# Shaping a nanobody against a cyanobacterial polyketide cyclase/dehydrase

The target is a polyketide cyclase/dehydrase from Cyanobacteriota, and the binder is a nanobody.

Target sequence: MKFSNTVTTFATPERIWAIWTDVDNWSVWDTEVCDSYLESPFKLNAVGKLTPKTGTTSKFTISQFSPGKSYTFTIQLPFCKLNVYRYLNIHAGSTSFTHEVSFKGALAFLFGWFLGKKFKKVLPRVMENIREIAEAESIRQGYLEKTAD

Starting nanobody: QVQLVESGGGSVQAGGSLRLSCAASGQTSNVYHFGWFRQAPGKEREGVAALFVKYAFPYYADSVKGRFTVSLDNAKNTVYLQMNSLKPEDTALYYCAANTQRNGGYLKDSYYDYWGQGTQVTVSA

Co-folded model of the target and the binder:
């Protein structure tokens, strides 16, 4: 099972990347996360812990990493891998960012049906929170840079 | 080790506006989020608004969305609650709170470890 959501923003791709990689603070914009952290710097094969609003703390791994462009983190579930792939696309005058969620393995349909429906429902709000954070800070940074000149 | 002092409370007629201030001092660099809470006589204290400091990201109770705005002035270490379109049911003692722990719980009073003394807001019909 796979689904995605894409948001377009006037914020810079660097602002989105900074928010995404601030793992300790995922709970600010991700309504389904209570606590999250990495045990090492954000890079390929880095390991972290994620505690959802409901359920138990799970280990996750940065399973794909392209600095400033994309990454994937993976949670191992019983007979199923949950992958969250996040990537940027840069356009003239705007940036878009996408969260793609997939379930793979023998029990992928079970987890996709039970967890995936909930994640698909909340994903637009989660990403809208990111846009709000990014655009508020980008406006402030742009203003400060202009006045400091 | 964070001290919080509220001000700006008072009496106002329904439909009016007030701005509450919360001056923070001490080890304010450790604060992850500030919250505004209120307690009416005979009721439990309830979360009204909160602000996550790093991102200046606000949270609001459903009962105040669109009427109240929380903000932070980092230079003054002061949190504001702008209250517009006030109703008699907004009458309460309003508290400022700060959380220095990393965990979420933005409108839950049990997650806040520092509290102000409160400022009274009274809204008459």
């Amino acid at each position: 099972m796979k689904f995605s959501n894409t948001v377009t923003t006037f914020a810079t791709p660097e602002r989105i990347w900074a928010i995404w990689t601030d793992v300790d603070n995922w709970s600010v914009w991700d309504t389904e996360v209570c606590d999250s952290y990495l045990e090492s710097p954000f890079k390929l094969n880095a390991v972290g812990k994620l505690t959802p609003k409901t359920g138990t703390t799970s280990k996750f791994t940065i399973s794909q990493f392209s600095p400033g462009k994309s990454y994937t983190f993976t949670i191992q579930l019983p007979f199923c891998k949950l992958n969250v792939y996040r990537y940027l696309n840069i356009h003239a005058g705007s940036t878009s960012f996408t969260h793609e969620v997939s379930f793979k393995g023998a029990l992928a349909f079970l987890f996709g049906w039970f967890l995936g429906k909930k994640f698909k429902k909340v994903l637009p709000r989660v990403m809208e929170n990111i846009r709000e954070i990014a655009e508020a800070e980008s406006i402030r940074q742009g203003y400060l840079e202009k006045t400091a000149d | 080790q964070v001290q919080l002092v509220e001000s700006g409370g008072g009496s106002v007629q329904a439909g009016g506006s007030l701005r509450l201030s919360c001056a923070a001092s001490g080890q304010t660099s450790n604060v992850y989020h500030f919250g505004w809470f209120r307690q009416a006589p005979g009721k439990e204290r309830e979360g009204v608004a909160a602000l996550f400091v790093k991102y200046a990201f606000p949270y609001y109770a459903d009962s105040v969305k669109g009427r109240f705005t929380v903000s932070l002035d980092n230079a003054k270490n002061t949190v504001y609650l702008q209250m517009n379109s006030l109703k008699p049911e907004d009458t309460a003692l309003y508290y400022c709170a700060a959380n220095t722990q990393r965990n979420g719980g933005y409108l839950k009073d049990s997650y806040y470890d520092y509290w102000g003394q409160g400022t009274q807001v009274t809204v008459s019909a």

Numbering runs sequentially along each chain, without an antibody scheme. The target's site combines a largely nonpolar helical patch (Ile19, Val28, Ile133) with a polar rim (Asp22, Asn25, Ser27, Asp35). The nanobody's CDR2 covers the patch, while CDR3 meets the rim. None of these binders has been made or tested; structures and outcomes are all computed. Each mutant is compared with the parent, the best design so far.

## The aromatic residues of CDR2 and their CDR3 neighbours

The first mutant has leucine in place of both Phe52 and Phe57, valine in place of Tyr55 and threonine in place of Arg102. The way I see it, this is a large predicted loss for binding. In the parent, the rings cover the target's Val28, Tyr55 hydrogen-bonds to Asp22, and Arg102 forms a salt bridge with Asp35. The mutant cannot be placed reliably, and no single mutation can be blamed.

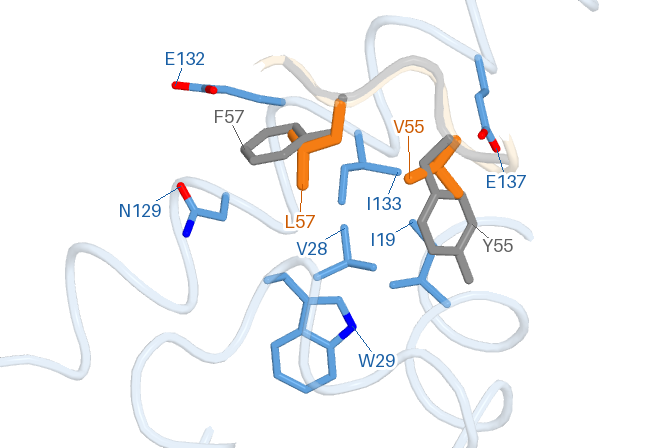
Valine 55 and leucine 57, laid onto the parent's pose near target Ile19, Val28 and Ile133, with old side chains gray, new ones orange and target residues blue. Only one of the repeated predictions is pictured each time, with dashes for its possible hydrogen bonds; the text counts only contacts that most of the models share.

Next come asparagine in place of both Tyr55 and Arg102, and phenylalanine in place of both Asn103 and Tyr106. This set sharply weakens predicted affinity, again leaving the pose uncertain. Asparagine lacks tyrosine's broad ring and arginine's charge, and Phe106 lacks the hydroxyl suited to bonding with the target's Ser27. Any of these could matter.

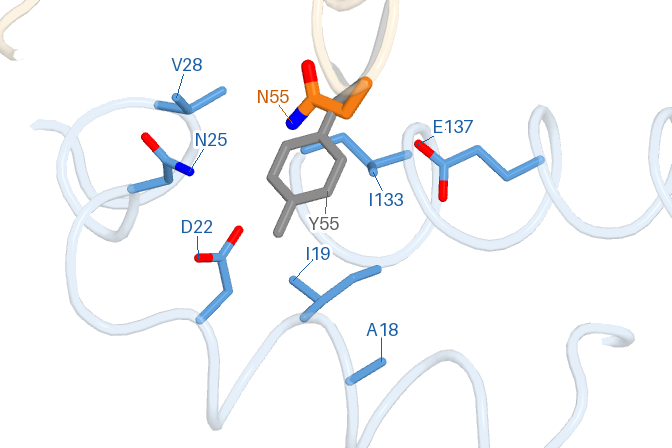
Asparagine in place of Tyr55, laid onto the parent's pose near target Ile19, Asp22 and Val28.

Arginine in place of Phe52 seems to diminish affinity in the model. The ring lay against the target's Asn25 and Val28; arginine keeps the Val28 contact and hydrogen-bonds to Asn25. Other contacts appear too, so the loss is not readily explained, though a flexible, charged chain may suit this spot poorly.

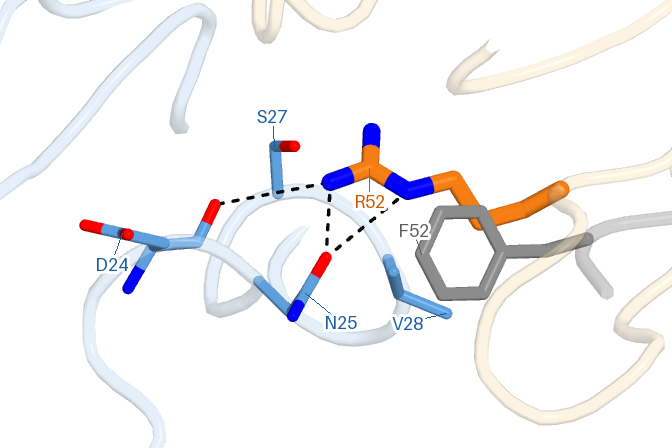
Arginine in place of Phe52, beside target Asn25 and Val28.

With tryptophan in place of Phe57, predicted binding comes out weaker than the parent's. Phenylalanine nestles against the target's Val28, Asn129 and Ile133, whereas the mutant has no dependable pose. The larger ring may not fit.

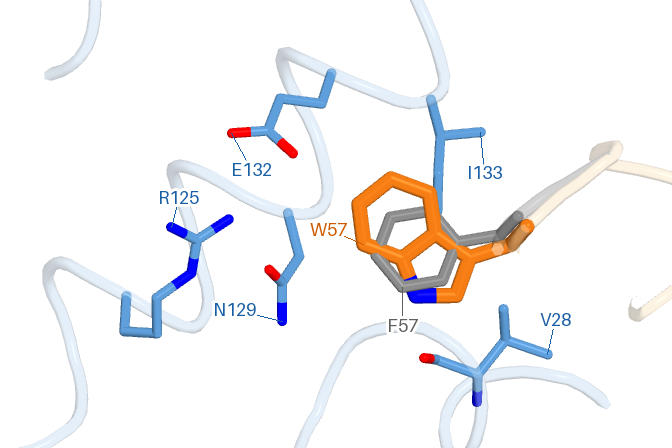
Tryptophan in place of Phe57, near target Val28, Asn129 and Ile133.

Histidine in place of Phe52, with serine in place of Asn103, is worth a look because it improves predicted binding. His52 keeps the ring contacts and adds a hydrogen bond to the target's Asn25. Ser103 also bonds to Asn25, where asparagine only grazed Asp35. Arg102 loses its salt bridge, while the binder's Tyr111 gains a hydrogen bond to Asp35. Compact polar groups plausibly suit Asn25, though credit cannot be divided. Both mutations are carried forward.

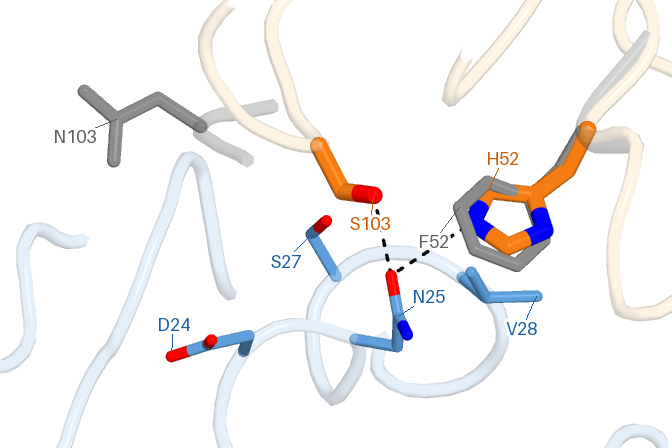
Serine 103 and histidine 52 near target Asn25 and Val28, with the old binder laid onto the new pose.

## CDR3, CDR1 and the polar rim

I read leucine in place of Thr100 as a predicted loss for binding. Neither residue touches the target steadily, so the effect is probably indirect. Arg102 regains its salt bridge, but the hydrogen bonds from Ser103 to the target's Asn25 and from Tyr111 to Asp35 disappear.

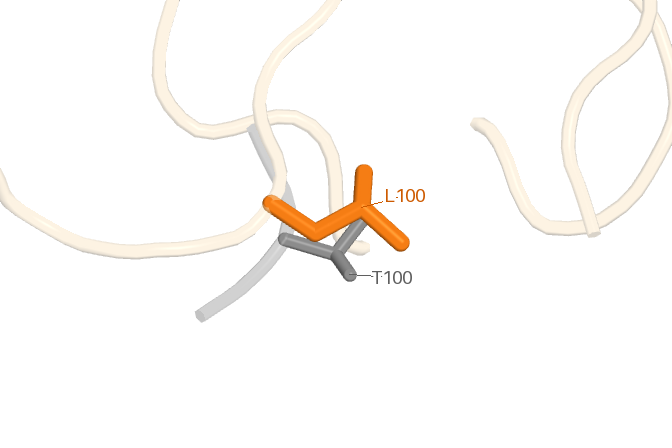
Leucine in place of Thr100, with no target residue close enough to draw.

Threonine in place of Arg102, now on its own, greatly weakens predicted affinity. The parent's arginine rests against the target's Asp35 and Tyr37, and without it the pose is unresolved. Even with no salt bridge, the long side chain apparently supplies something threonine cannot.

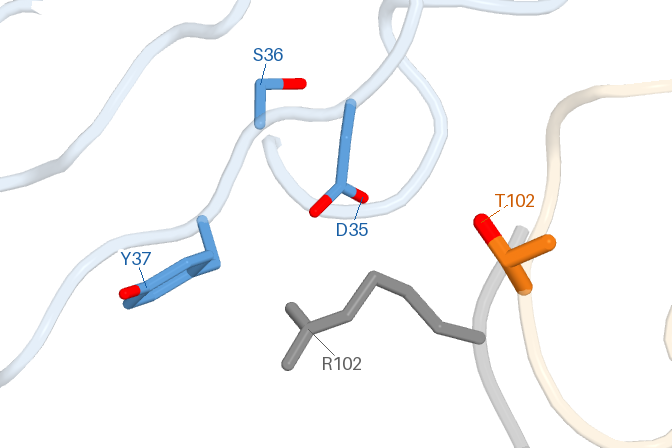
Threonine in place of Arg102, near target Asp35 and Tyr37.

Tyrosine in place of His33, in CDR1, seems to enhance modelled affinity. Histidine had no steady contact, and tyrosine only brushes the target's Ser27 and Val28, but the pose shifts. Arg102 recovers the Asp35 salt bridge and reaches Asp24 and the Ser36 backbone, while Ser103 loses its bond to Asn25. The leucine 100 mutant shares those changes, so they alone cannot explain the gain. This mutant becomes the parent.

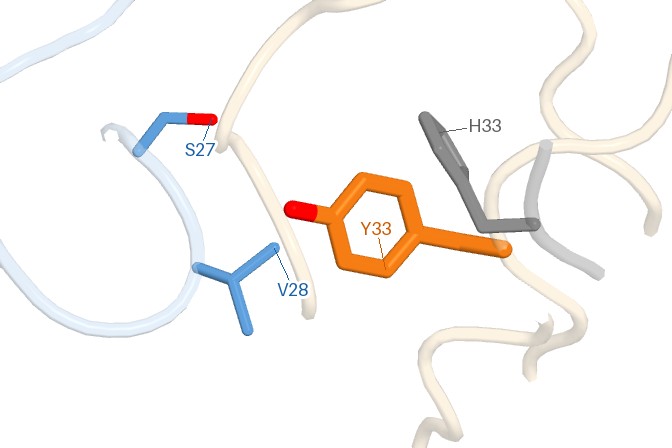
Tyrosine in place of His33, beside target Ser27 and Val28.

With methionine in place of Asn99, computed binding falls below the parent's. Neither side chain holds the target, but the binder's Tyr106 loses a hydrogen bond to the Ser27 backbone and Tyr111 leaves Cys34, suggesting a subtle rearrangement of CDR3.

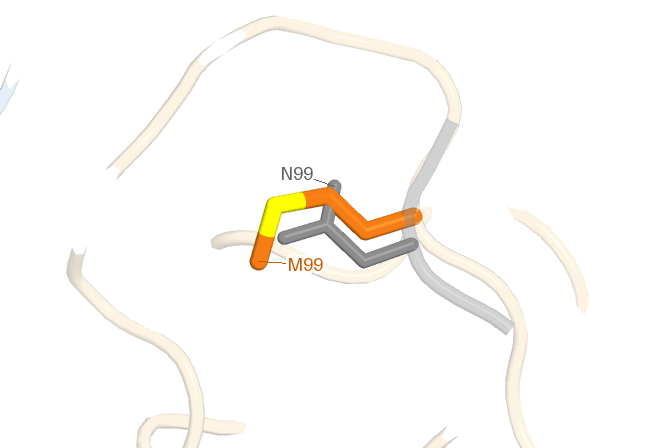
Methionine in place of Asn99, with no target residue within drawing range.

Methionine in place of Tyr111 deserves a look because it leaves predicted binding about where it was. The ring's contact with the target's Cys34 goes and methionine offers no replacement, while Arg102 gains a salt bridge with Asp24. The ring appears dispensable, but the parent is unchanged.

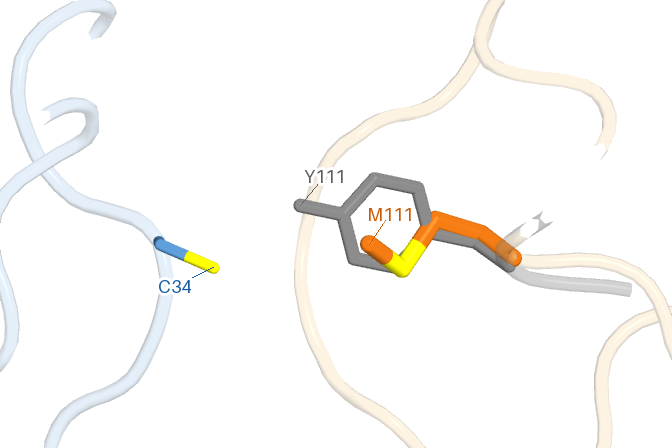
Methionine in place of Tyr111, near target Cys34.

## The helical edge

As I see it, leucine in place of Ala56 is a predicted gain for binding. Alanine scarcely reaches the target's Arg140, whereas leucine lies against it. Arginine's side chain has a hydrocarbon stretch, which probably makes it a useful nonpolar partner. Leu56 is kept.

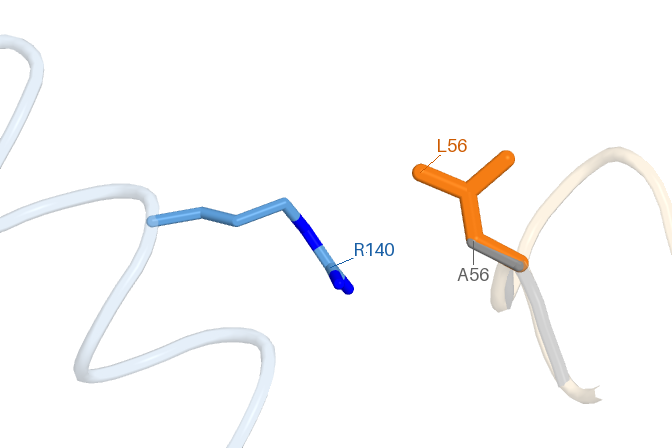
Leucine in place of Ala56, beside target Arg140.

## Around the target's strand

Asparagine in place of Arg102 severely weakens predicted affinity. Arginine spanned the target's Asp24 and Tyr37, paired with Asp35 and bonded to the Ser36 backbone. The shorter, neutral asparagine bonds instead to Asn25 and the Asp24 backbone, and the pose shifts. Those bonds apparently cannot replace the hold on the strand.

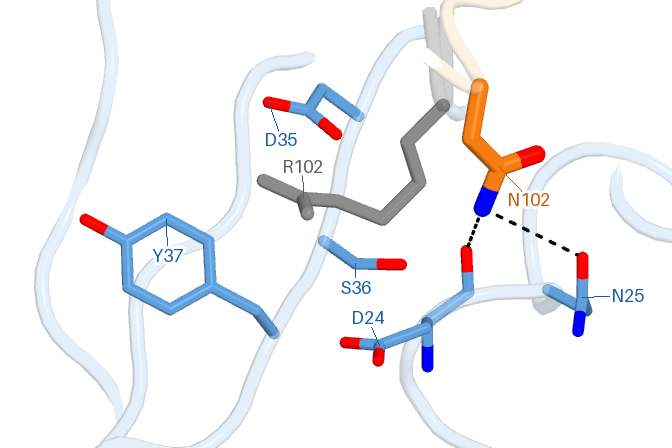
Asparagine in place of Arg102, near target Asp24, Asn25 and Asp35.

Asparagine in place of Tyr32, arginine in place of Asn99, proline in place of Arg102 and histidine in place of Tyr106 together seem to leave predicted affinity intact. Residues 32 and 99 make no steady contact, and His106 still bonds to the target's Ser27 backbone. Pro102 keeps only a backbone hydrogen bond to Ser27, but Ser103 now bonds to Asp35. That handover, perhaps aided by proline's rigidity, may compensate for the arginine. The parent stays.

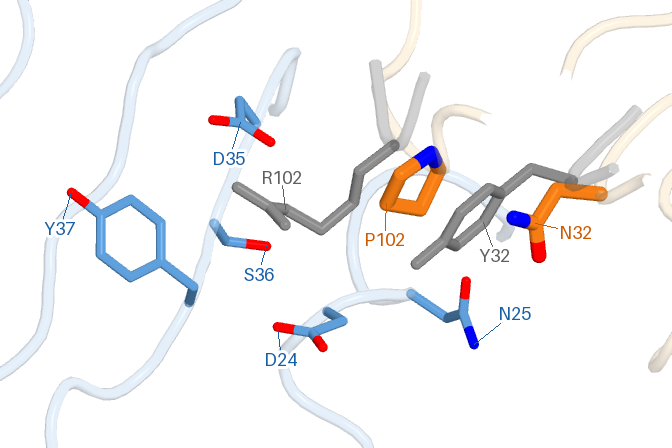
Proline in place of Arg102 and asparagine in place of Tyr32, near target Asn25, Asp35 and Tyr37.

With methionine in place of Asn99, arginine in place of Gln101, leucine in place of Gly105 and glycine in place of Ser110, predicted binding comes out stronger than the parent's. Only Leu105 gains steady contacts, against the target's Cys34 and Lys53, while Tyr106 and Tyr111 lose their hold on Ser27 and Cys34. Leucine is a plausible contributor but is never tried alone. All four are kept, including Met99, which was unfavorable by itself.

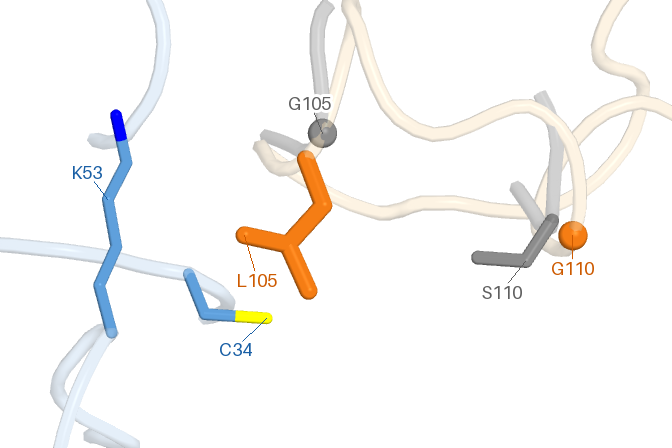
Leucine in place of Gly105 and glycine in place of Ser110, with target Cys34 and Lys53.

Isoleucine in place of Tyr55, with serine in place of Gly104, merits a look because it badly impairs predicted binding. No trustworthy pose emerges. Isoleucine cannot reproduce tyrosine's hydrogen bond to the target's Asp22, and serine may hinder the backbone pairing that Gly104 makes with Cys34. Either could be responsible.

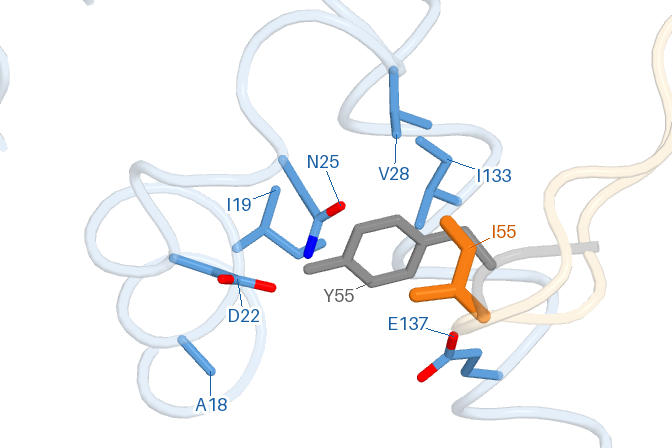
Isoleucine in place of Tyr55, near target Ile19, Asp22 and Ile133.

## The assembled interface

The best design carries Tyr33, His52, Leu56, Met99, Arg101, Ser103, Leu105 and Gly110. It is predicted to bind far better than the starting nanobody, with a confidently modelled interface.

Final sequence: QVQLVESGGGSVQAGGSLRLSCAASGQTSNVYYFGWFRQAPGKEREGVAALHVKYLFPYYADSVKGRFTVSLDNAKNTVYLQMNSLKPEDTALYYCAAMTRRSGLYLKDGYYDYWGQGTQVTVSA

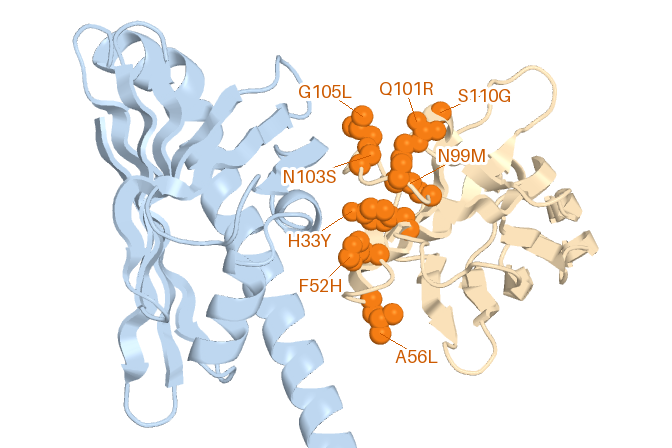
The whole final complex, target pale blue and binder pale orange, with side chains that differ from the start as orange spheres.

On the helical patch, the predictions favor the binder's Phe57 over tryptophan, and Tyr55, which combines broad coverage with a hydrogen bond to the target's Asp22. Every mutant lacking Tyr55 fares much worse, though each has other mutations too. The binder's Lys54 pairs with Asp22 and Tyr59 bonds to the Val28 backbone, but neither is varied.

Around the patch, the favored design offers a polar ring at 52 for the target's Asn25, leucines at 56 and 105 for Arg140 and Cys34, and tyrosine at 33 in a supporting role. Along the strand, it keeps Gly104 against Cys34 and Arg102 against Asp35.

The predictions argue against arginine at 52, leucine at 100, and threonine or asparagine at 102, where proline is tolerated in the one combination tried. An added hydrogen bond or salt bridge does not by itself promise a better design.